# Reading a nanobody interface with an HxlR-type protein, edit by edit

The target is an HTH hxlR-type domain-containing protein, a member of a family of helix-turn-helix DNA-binding proteins.

Target sequence: MPNLTLVAPAEDEVRLVVRPGKWTLTVVMLLRGETQRFNELRRQAKGISQKTLTTTLRELERDGFVSRTMYATIPPRVDYELTPLGREFLALADSWRGFAAQNRRQIESARRHYDQSGGETAVRLVHP

Starting nanobody sequence: EVQLVESGGGLVQPGGSLTLSCAASGFTVSDYIMAWYRQAPGKKRELVAGVDLADYTHYMDSVKGRFTISRDNAKNSVYLQMNSLRAEDTAVYYCAAVDDLDLPKLYWGQGTLVTVSS

The two are predicted to dock like this:
Amino acid sequence: MPNLTLVAPAEDEVRLVVRPGKWTLTVVMLLRGETQRFNELRRQAKGISQKTLTTTLRELERDGFVSRTMYATIPPRVDYELTPLGREFLALADSWRGFAAQNRRQIESARRHYDQSGGETAVRLVHP
Amino acid sequence: EVQLVESGGGLVQPGGSLTLSCAASGFTVSDYIMAWYRQAPGKKRELVAGVDLADYTHYMDSVKGRFTISRDNAKNSVYLQMNSLRAEDTAVYYCAAVDDLDLPKLYWGQGTLVTVSS
Repeated sequence: MPNLTLVAPAEDEVRLVVRPGKWTLTVVMLLRGETQRFNELRRQAKGISQKTLTTTLRELERDGFVSRTMYATIPPRVDYELTPLGREFLALADSWRGFAAQNRRQIESARRHYDQSGGETAVRLVHP
Repeated sequence: EVQLVESGGGLVQPGGSLTLSCAASGFTVSDYIMAWYRQAPGKKRELVAGVDLADYTHYMDSVKGRFTISRDNAKNSVYLQMNSLRAEDTAVYYCAAVDDLDLPKLYWGQGTLVTVSS
């Protein structure tokens, strides 16, 4: 039997998917100008639960976009800020927002058309 | 009214273990940064361990690997598991809560004494 050798893909060929959650871009944008504490972020991200903010911050930290610093002072303080990679991600978030703003009317028109059909696109059945 | 009541302190031999408890009332422990501080005679009060609002933990270097902070939301309590105790761990241990606002308020318990001695 021939010996089959499978070459593992190079590490840079590993497929990486970054899918922002509902609050990911919001939190990144709130960190644009300065460090923030957890409850400052929670207050500004109106409607976010503590569990969701926790999960969002952990994912951002895991992906290297946000860093957390705890100061062992009295009182203790925990600050969140964007890393340099996080600031590159912020630039993508800004571009995403710009796309939405530039195409607002077309998107809204398409949504109205879809909604007026009850979410059902007309299907033309073609018989030969 | 915010209240923190520590318990579990006592006399223990070097190498022994203790579990400190901090029962909170007047607030929910998951909404605050919770921490343990200690103060030995003649020394400044120092942060021993903390858990923040995102559930990250922090430990001073001299206790890392020996102490574990945890939060029990069902009992509205915070614990400090202290293992491999040393004489230099002798101190009054204080539970602390910080509301993490723009002008943060720090609340203290009355403290519980831990004595590590032969």

The site on the target spans helical residues, including Phe38, Asn39, Glu40, Gln50 and Arg58, strands carrying Arg68, Met70 and Val78, and a loop from Ala72 to Pro76. Each chain is numbered sequentially, so nanobody positions do not follow an antibody numbering scheme.

All structures and effects on binding here come from computation rather than measurement. Each trial is compared with the parent, the best design so far. The first parent is the starting nanobody, which cannot be placed reliably on the target.

## Trial 1: Leu53Trp

Leu53Trp, in CDR2, reduces predicted binding. A much larger aromatic side chain replaces leucine, but neither design has a dependable pose, so contacts cannot explain the result. Leu53 stays.

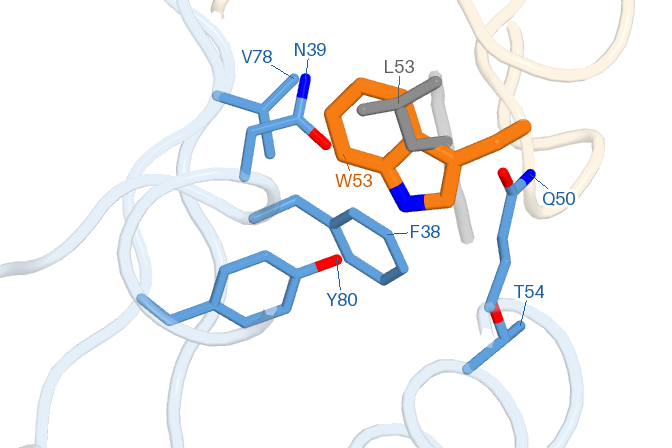
Leu53Trp, with the old side chain in gray, the new one in orange and target residues, including Phe38, Asn39 and Gln50, in blue. Each close-up shows one of several predicted models, with close polar atoms joined by dashes; some don't hold up in repeat predictions, and the text doesn't count them.

## Trial 2: Leu106Glu

With Leu106Glu in CDR3, predicted binding is improved. The nanobody now adopts a defined pose, with Glu106 against target Pro75. Glutamate's methylene groups may cover the proline while its charged end stays in water, though there is no earlier pose to compare. The edit is carried forward.

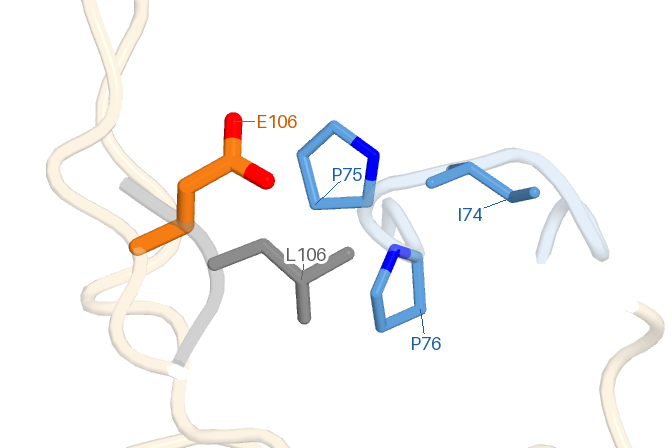
Leu106Glu beside target Ile74, Pro75 and Pro76.

## Trial 3: Asp100Met

Asp100Met is predicted to destabilize the complex greatly. In the parent, this CDR3 aspartate lies against target Arg37, forms a salt bridge with it and hydrogen-bonds to the backbone of target Val78. Methionine has no carboxylate to make those polar contacts, which may be why the variant has no reliable pose. Asp100 is retained.

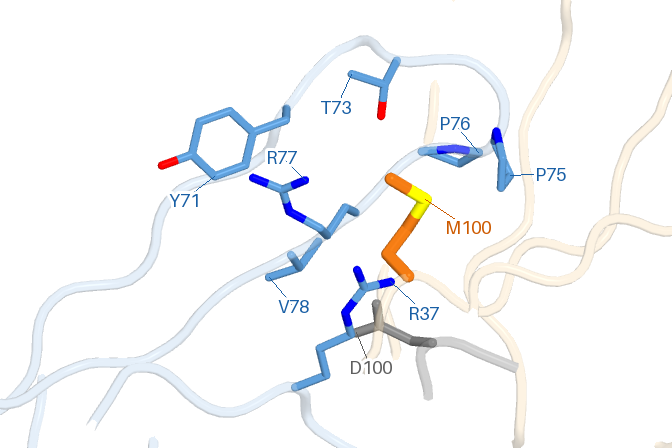
Asp100Met laid onto the parent's pose, near target Arg37, Arg77 and Val78.

## Trial 4: Leu53Thr

The Leu53Thr variant is predicted to bind more weakly. The parent's Leu53 rests against target Phe38 and Asn39, while its backbone hydrogen-bonds to target Gln50 and Thr54. Threonine is shorter and more polar, and probably covers the phenylalanine less well. The pose becomes uncertain, and the edit is dropped.

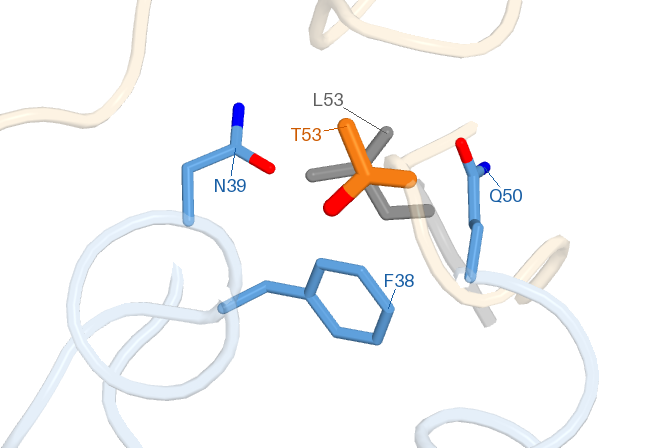
Leu53Thr with target Phe38, Asn39 and Gln50.

## Trial 5: Leu101Glu

Leu101Glu, in CDR3, reduces predicted binding. Leu101 lies across target Asn39 and Glu40, with its backbone hydrogen-bonded to target Arg37. A glutamate here could be repelled by Glu40, although the variant cannot be placed well enough to show this. The parent keeps leucine.

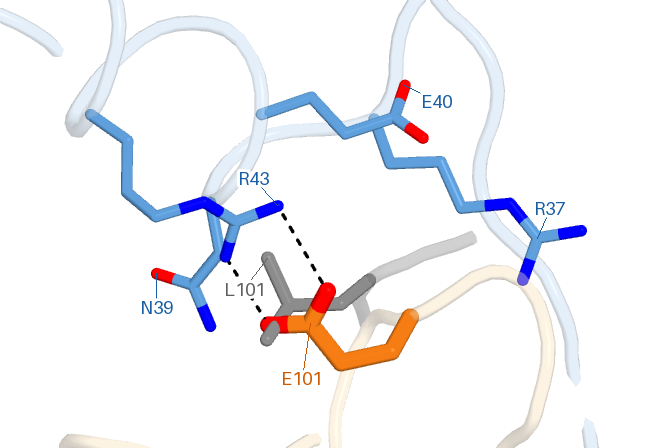
Leu101Glu among target Arg37, Asn39, Glu40 and Arg43.

## Trial 6: Val98Lys

Val98Lys is predicted to destabilize the complex severely. Val98, in CDR3, nestles against target Pro75 and Pro76. Those nonpolar rings offer no partner for a charge, so a long, cationic lysine is probably a poor match. No dependable pose remains, and the edit is set aside.

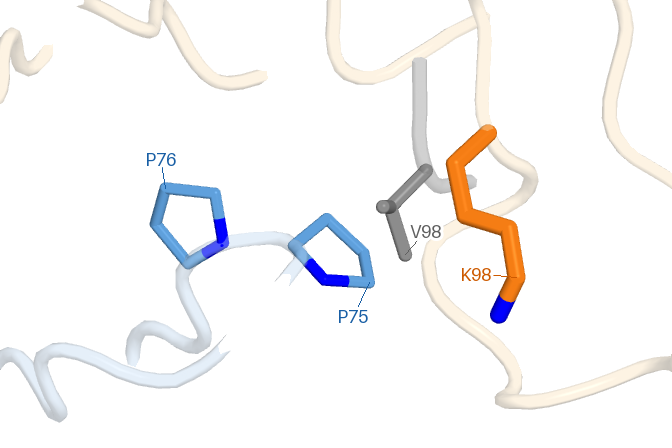
Val98Lys beside target Pro75 and Pro76.

## Trial 7: Val98Ile

With Val98Ile, predicted binding is greatly reduced. Isoleucine is nonpolar and only one carbon larger than the valine that meets the target's two prolines, yet the pose again becomes uncertain. Together with lysine, this suggests that there is little spare room here. Val98 stays.

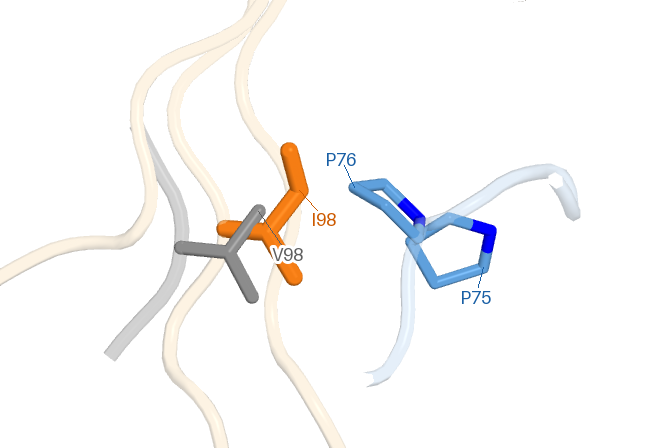
Val98Ile next to target Pro75 and Pro76.

## Trial 8: His58Tyr

The His58Tyr variant is predicted to bind much more tightly. Histidine at this CDR2 position touches only target Met70. Tyrosine keeps that contact, reaches target Val78 and Arg68, and hydrogen-bonds to the arginine. Its larger ring and hydroxyl plausibly suit this partly nonpolar, partly charged strand surface.

Elsewhere, binder Ala54 gains contact with target Thr54. Binder Asp52 loses its salt bridge to target Arg68, and binder Asp100 loses both its salt bridge to target Arg37 and its hydrogen bond to the target's Val78 backbone. A favorable edit can therefore cost individual contacts. This variant becomes the parent.

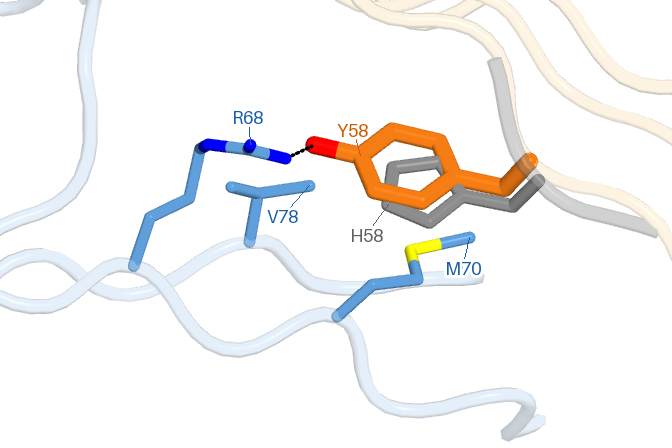
His58Tyr with target Arg68, Met70 and Val78.

## Trial 9: Asp100Lys

Asp100Lys sharply reduces predicted binding. In the current parent, Asp100 still lies against target Arg37 and now hydrogen-bonds to the backbone of target Phe38. Lysine would put a positive charge beside the arginine, and the variant has no reliable pose. Since neutral methionine also fares badly, losing the carboxylate probably matters in itself. Aspartate remains.

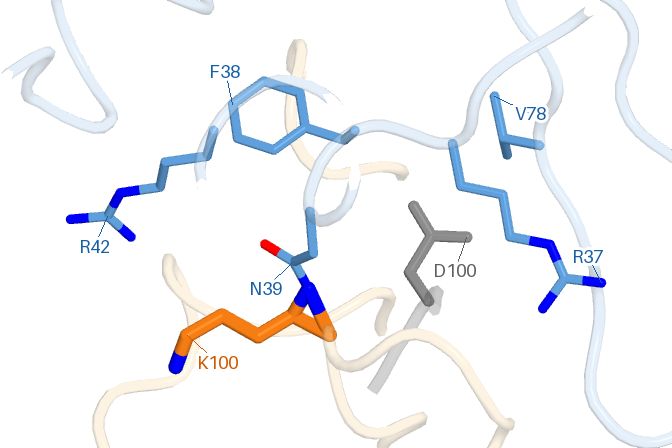
Asp100Lys near target Arg37, Phe38, Asn39 and Arg42.

## Trial 10: Asp31Gly

Asp31Gly, in CDR1, is predicted to stabilize the complex. Glycine gives up the aspartate's salt bridge to target Arg42 but preserves the hydrogen bond from its own backbone to target Asn39. The contacts do not explain the gain, though added backbone freedom may help the loop settle. Gly31 joins the parent.

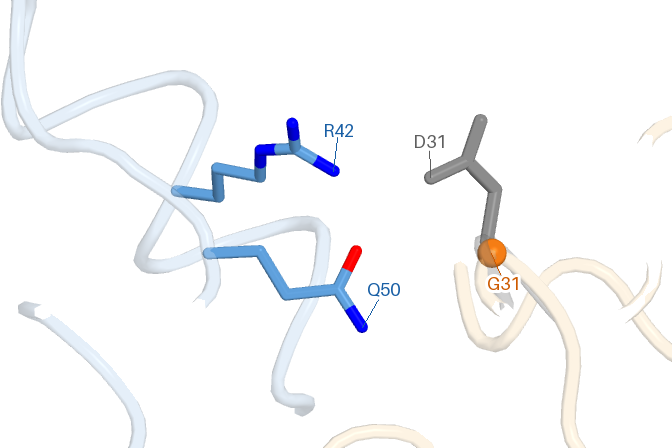
Asp31Gly with target Arg42 and Gln50.

## Trial 11: Asp55Gly

Asp55Gly leaves predicted binding essentially unchanged. Either residue at this CDR2 position only grazes target Arg58, which suggests that the side chain contributes little. Neighboring binder Ala54 loses contact with target Thr54 at no evident net cost. The parent keeps Asp55.

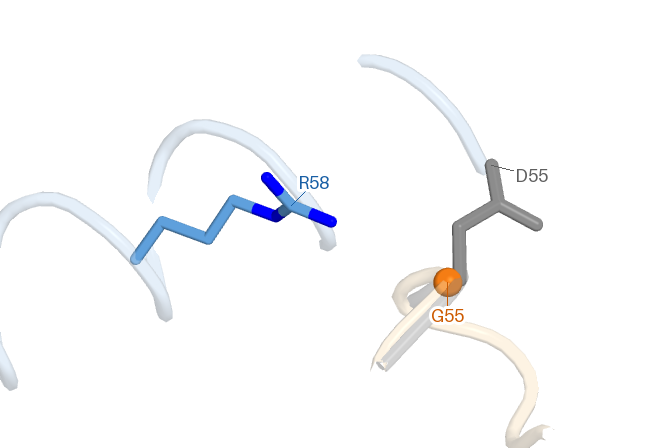
Asp55Gly beside target Arg58.

## Trial 12: Leu101Trp

The Leu101Trp variant is predicted to bind more weakly. Tryptophan preserves leucine's contacts and also reaches target Arg43. However, binder Gly31 loses its backbone hydrogen bond to target Asn39, and binder Leu47 separates from target Met70. The bulky ring may gain local contact by shifting the rest of the nanobody. Leu101 is kept.

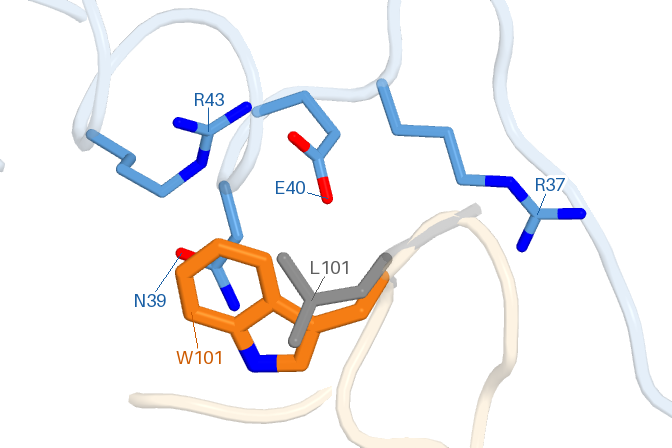
Leu101Trp among target Arg37, Asn39, Glu40 and Arg43.

## Trial 13: Tyr56Asp

Tyr56Asp, in CDR2, is predicted to destabilize the complex. Tyr56 lies against target Arg58 and Arg68 and hydrogen-bonds to target Glu61. Aspartate forms salt bridges with both arginines, and binder Asp102 gains one with target Arg37. These apparently do not repay the lost packing against Arg58 and the lost bond to Glu61, so tyrosine stays.

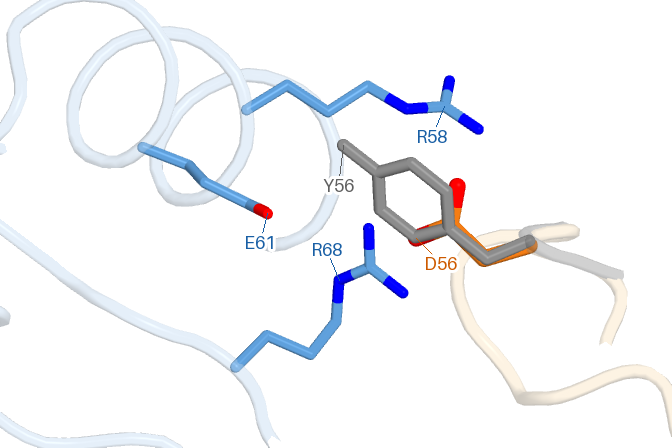
Tyr56Asp with target Arg58, Glu61 and Arg68.

## Trial 14: Tyr56Glu

With Tyr56Glu, predicted binding is reduced. The longer acid pairs with the same two target arginines but restores neither missing contact, so extra reach does not seem to be enough. Exposed salt bridges must compete with water, and nearby target Glu61 may also disfavor an acid. The edit is not kept.

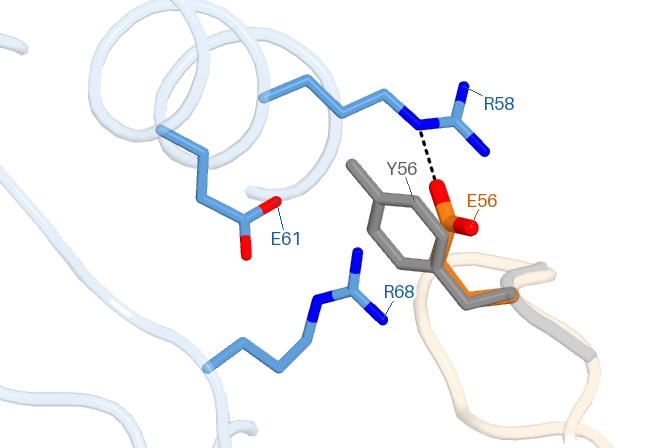
Tyr56Glu beside target Arg58, Glu61 and Arg68.

## Trial 15: Leu53Phe

The Leu53Phe variant is predicted to bind far more weakly. Phenylalanine keeps leucine's contact with target Phe38 and adds Asn39, but its backbone no longer hydrogen-bonds to target Gln50. Binder Asp100 also trades its bond to the Phe38 backbone for a salt bridge with target Arg37. The ring may be pushing the binder's loops out of position. Leucine is retained.

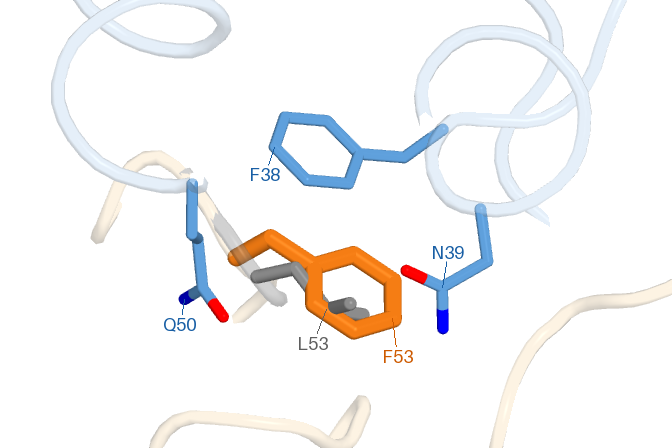
Leu53Phe near target Phe38, Asn39 and Gln50.

## Trial 16: Asp52Leu

Asp52Leu, in CDR2, greatly reduces predicted binding. Asp52 only brushes target Arg68, Val78 and Tyr80, whereas leucine presses against target Met70 and Val78. Binder Tyr58 gains contact with target Ala72 but loses its hydrogen bond to Arg68. Binder Leu47 leaves Met70, and binder Leu53 loses its backbone bond to target Gln50. The new packing seems to displace more useful contacts, and Asp52 stays.

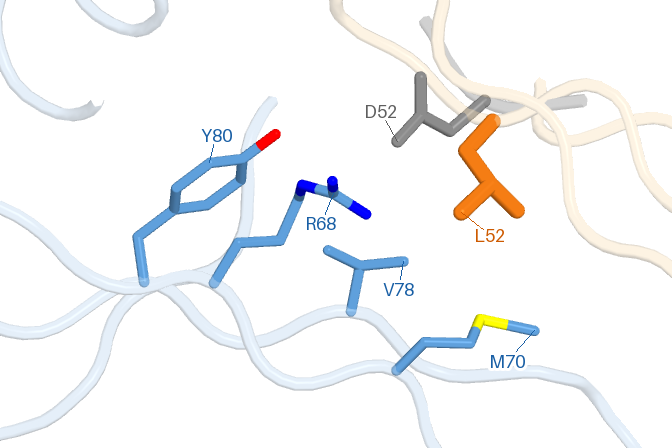
Asp52Leu with target Arg68, Met70, Val78 and Tyr80.

## Trial 17: Leu53Asp

Leu53Asp is predicted to destabilize the complex strongly. It puts a charge where leucine covers target Phe38, and the nanobody can no longer be placed reliably. Stripping water from a carboxylate beside a nonpolar ring is probably costly. The parent is unchanged.

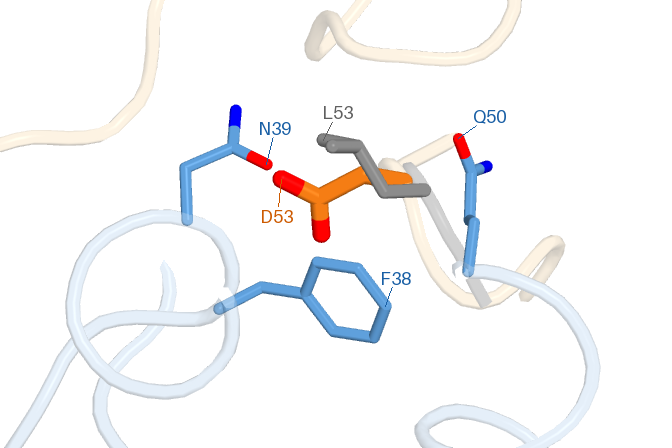
Leu53Asp beside target Phe38, Asn39 and Gln50.

## The resulting design: Asp31Gly/His58Tyr/Leu106Glu

The best design overall carries Asp31Gly/His58Tyr/Leu106Glu. It is predicted to bind much more tightly than the start, and its interface is modelled with moderate confidence.

Final sequence: EVQLVESGGGLVQPGGSLTLSCAASGFTVSGYIMAWYRQAPGKKRELVAGVDLADYTYYMDSVKGRFTISRDNAKNSVYLQMNSLRAEDTAVYYCAAVDDLDLPKEYWGQGTLVTVSS

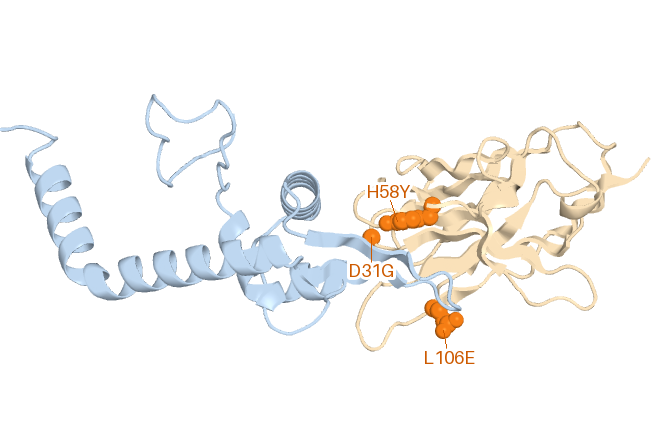
The whole complex, with the target in pale blue, the binder in pale orange and Asp31Gly/His58Tyr/Leu106Glu as orange spheres.

## What this target wants from a binder

In CDR2, the predictions favor tyrosines that both pack and hydrogen-bond: Tyr56 among target Arg58, Glu61 and Arg68, and Tyr58 across target Arg68, Met70 and Val78. Against target Phe38, they favor the medium-sized aliphatic Leu53 over the aromatic, polar and acidic alternatives tried.

In CDR3, they favor compact Val98 against the target's prolines, Glu106 beside target Pro75, acidic Asp100 near target Arg37, and Leu101 over target Asn39 and Glu40. In CDR1, glycine is preferred to aspartate at position 31, where the backbone reaches target Asn39. Binder Ile33 and framework residues Tyr37, Arg45, Leu47 and Trp108 also meet the target's Ala72 to Pro76 loop and its flanking strands, though no trial tests them.

The predictions argue against enlarging binder positions 53, 98 or 101, putting an acid at 53, 56 or 101, removing the acid at 100, or placing leucine at 52. They generally favor a close fit that preserves the surrounding interface over added bulk or extra salt bridges.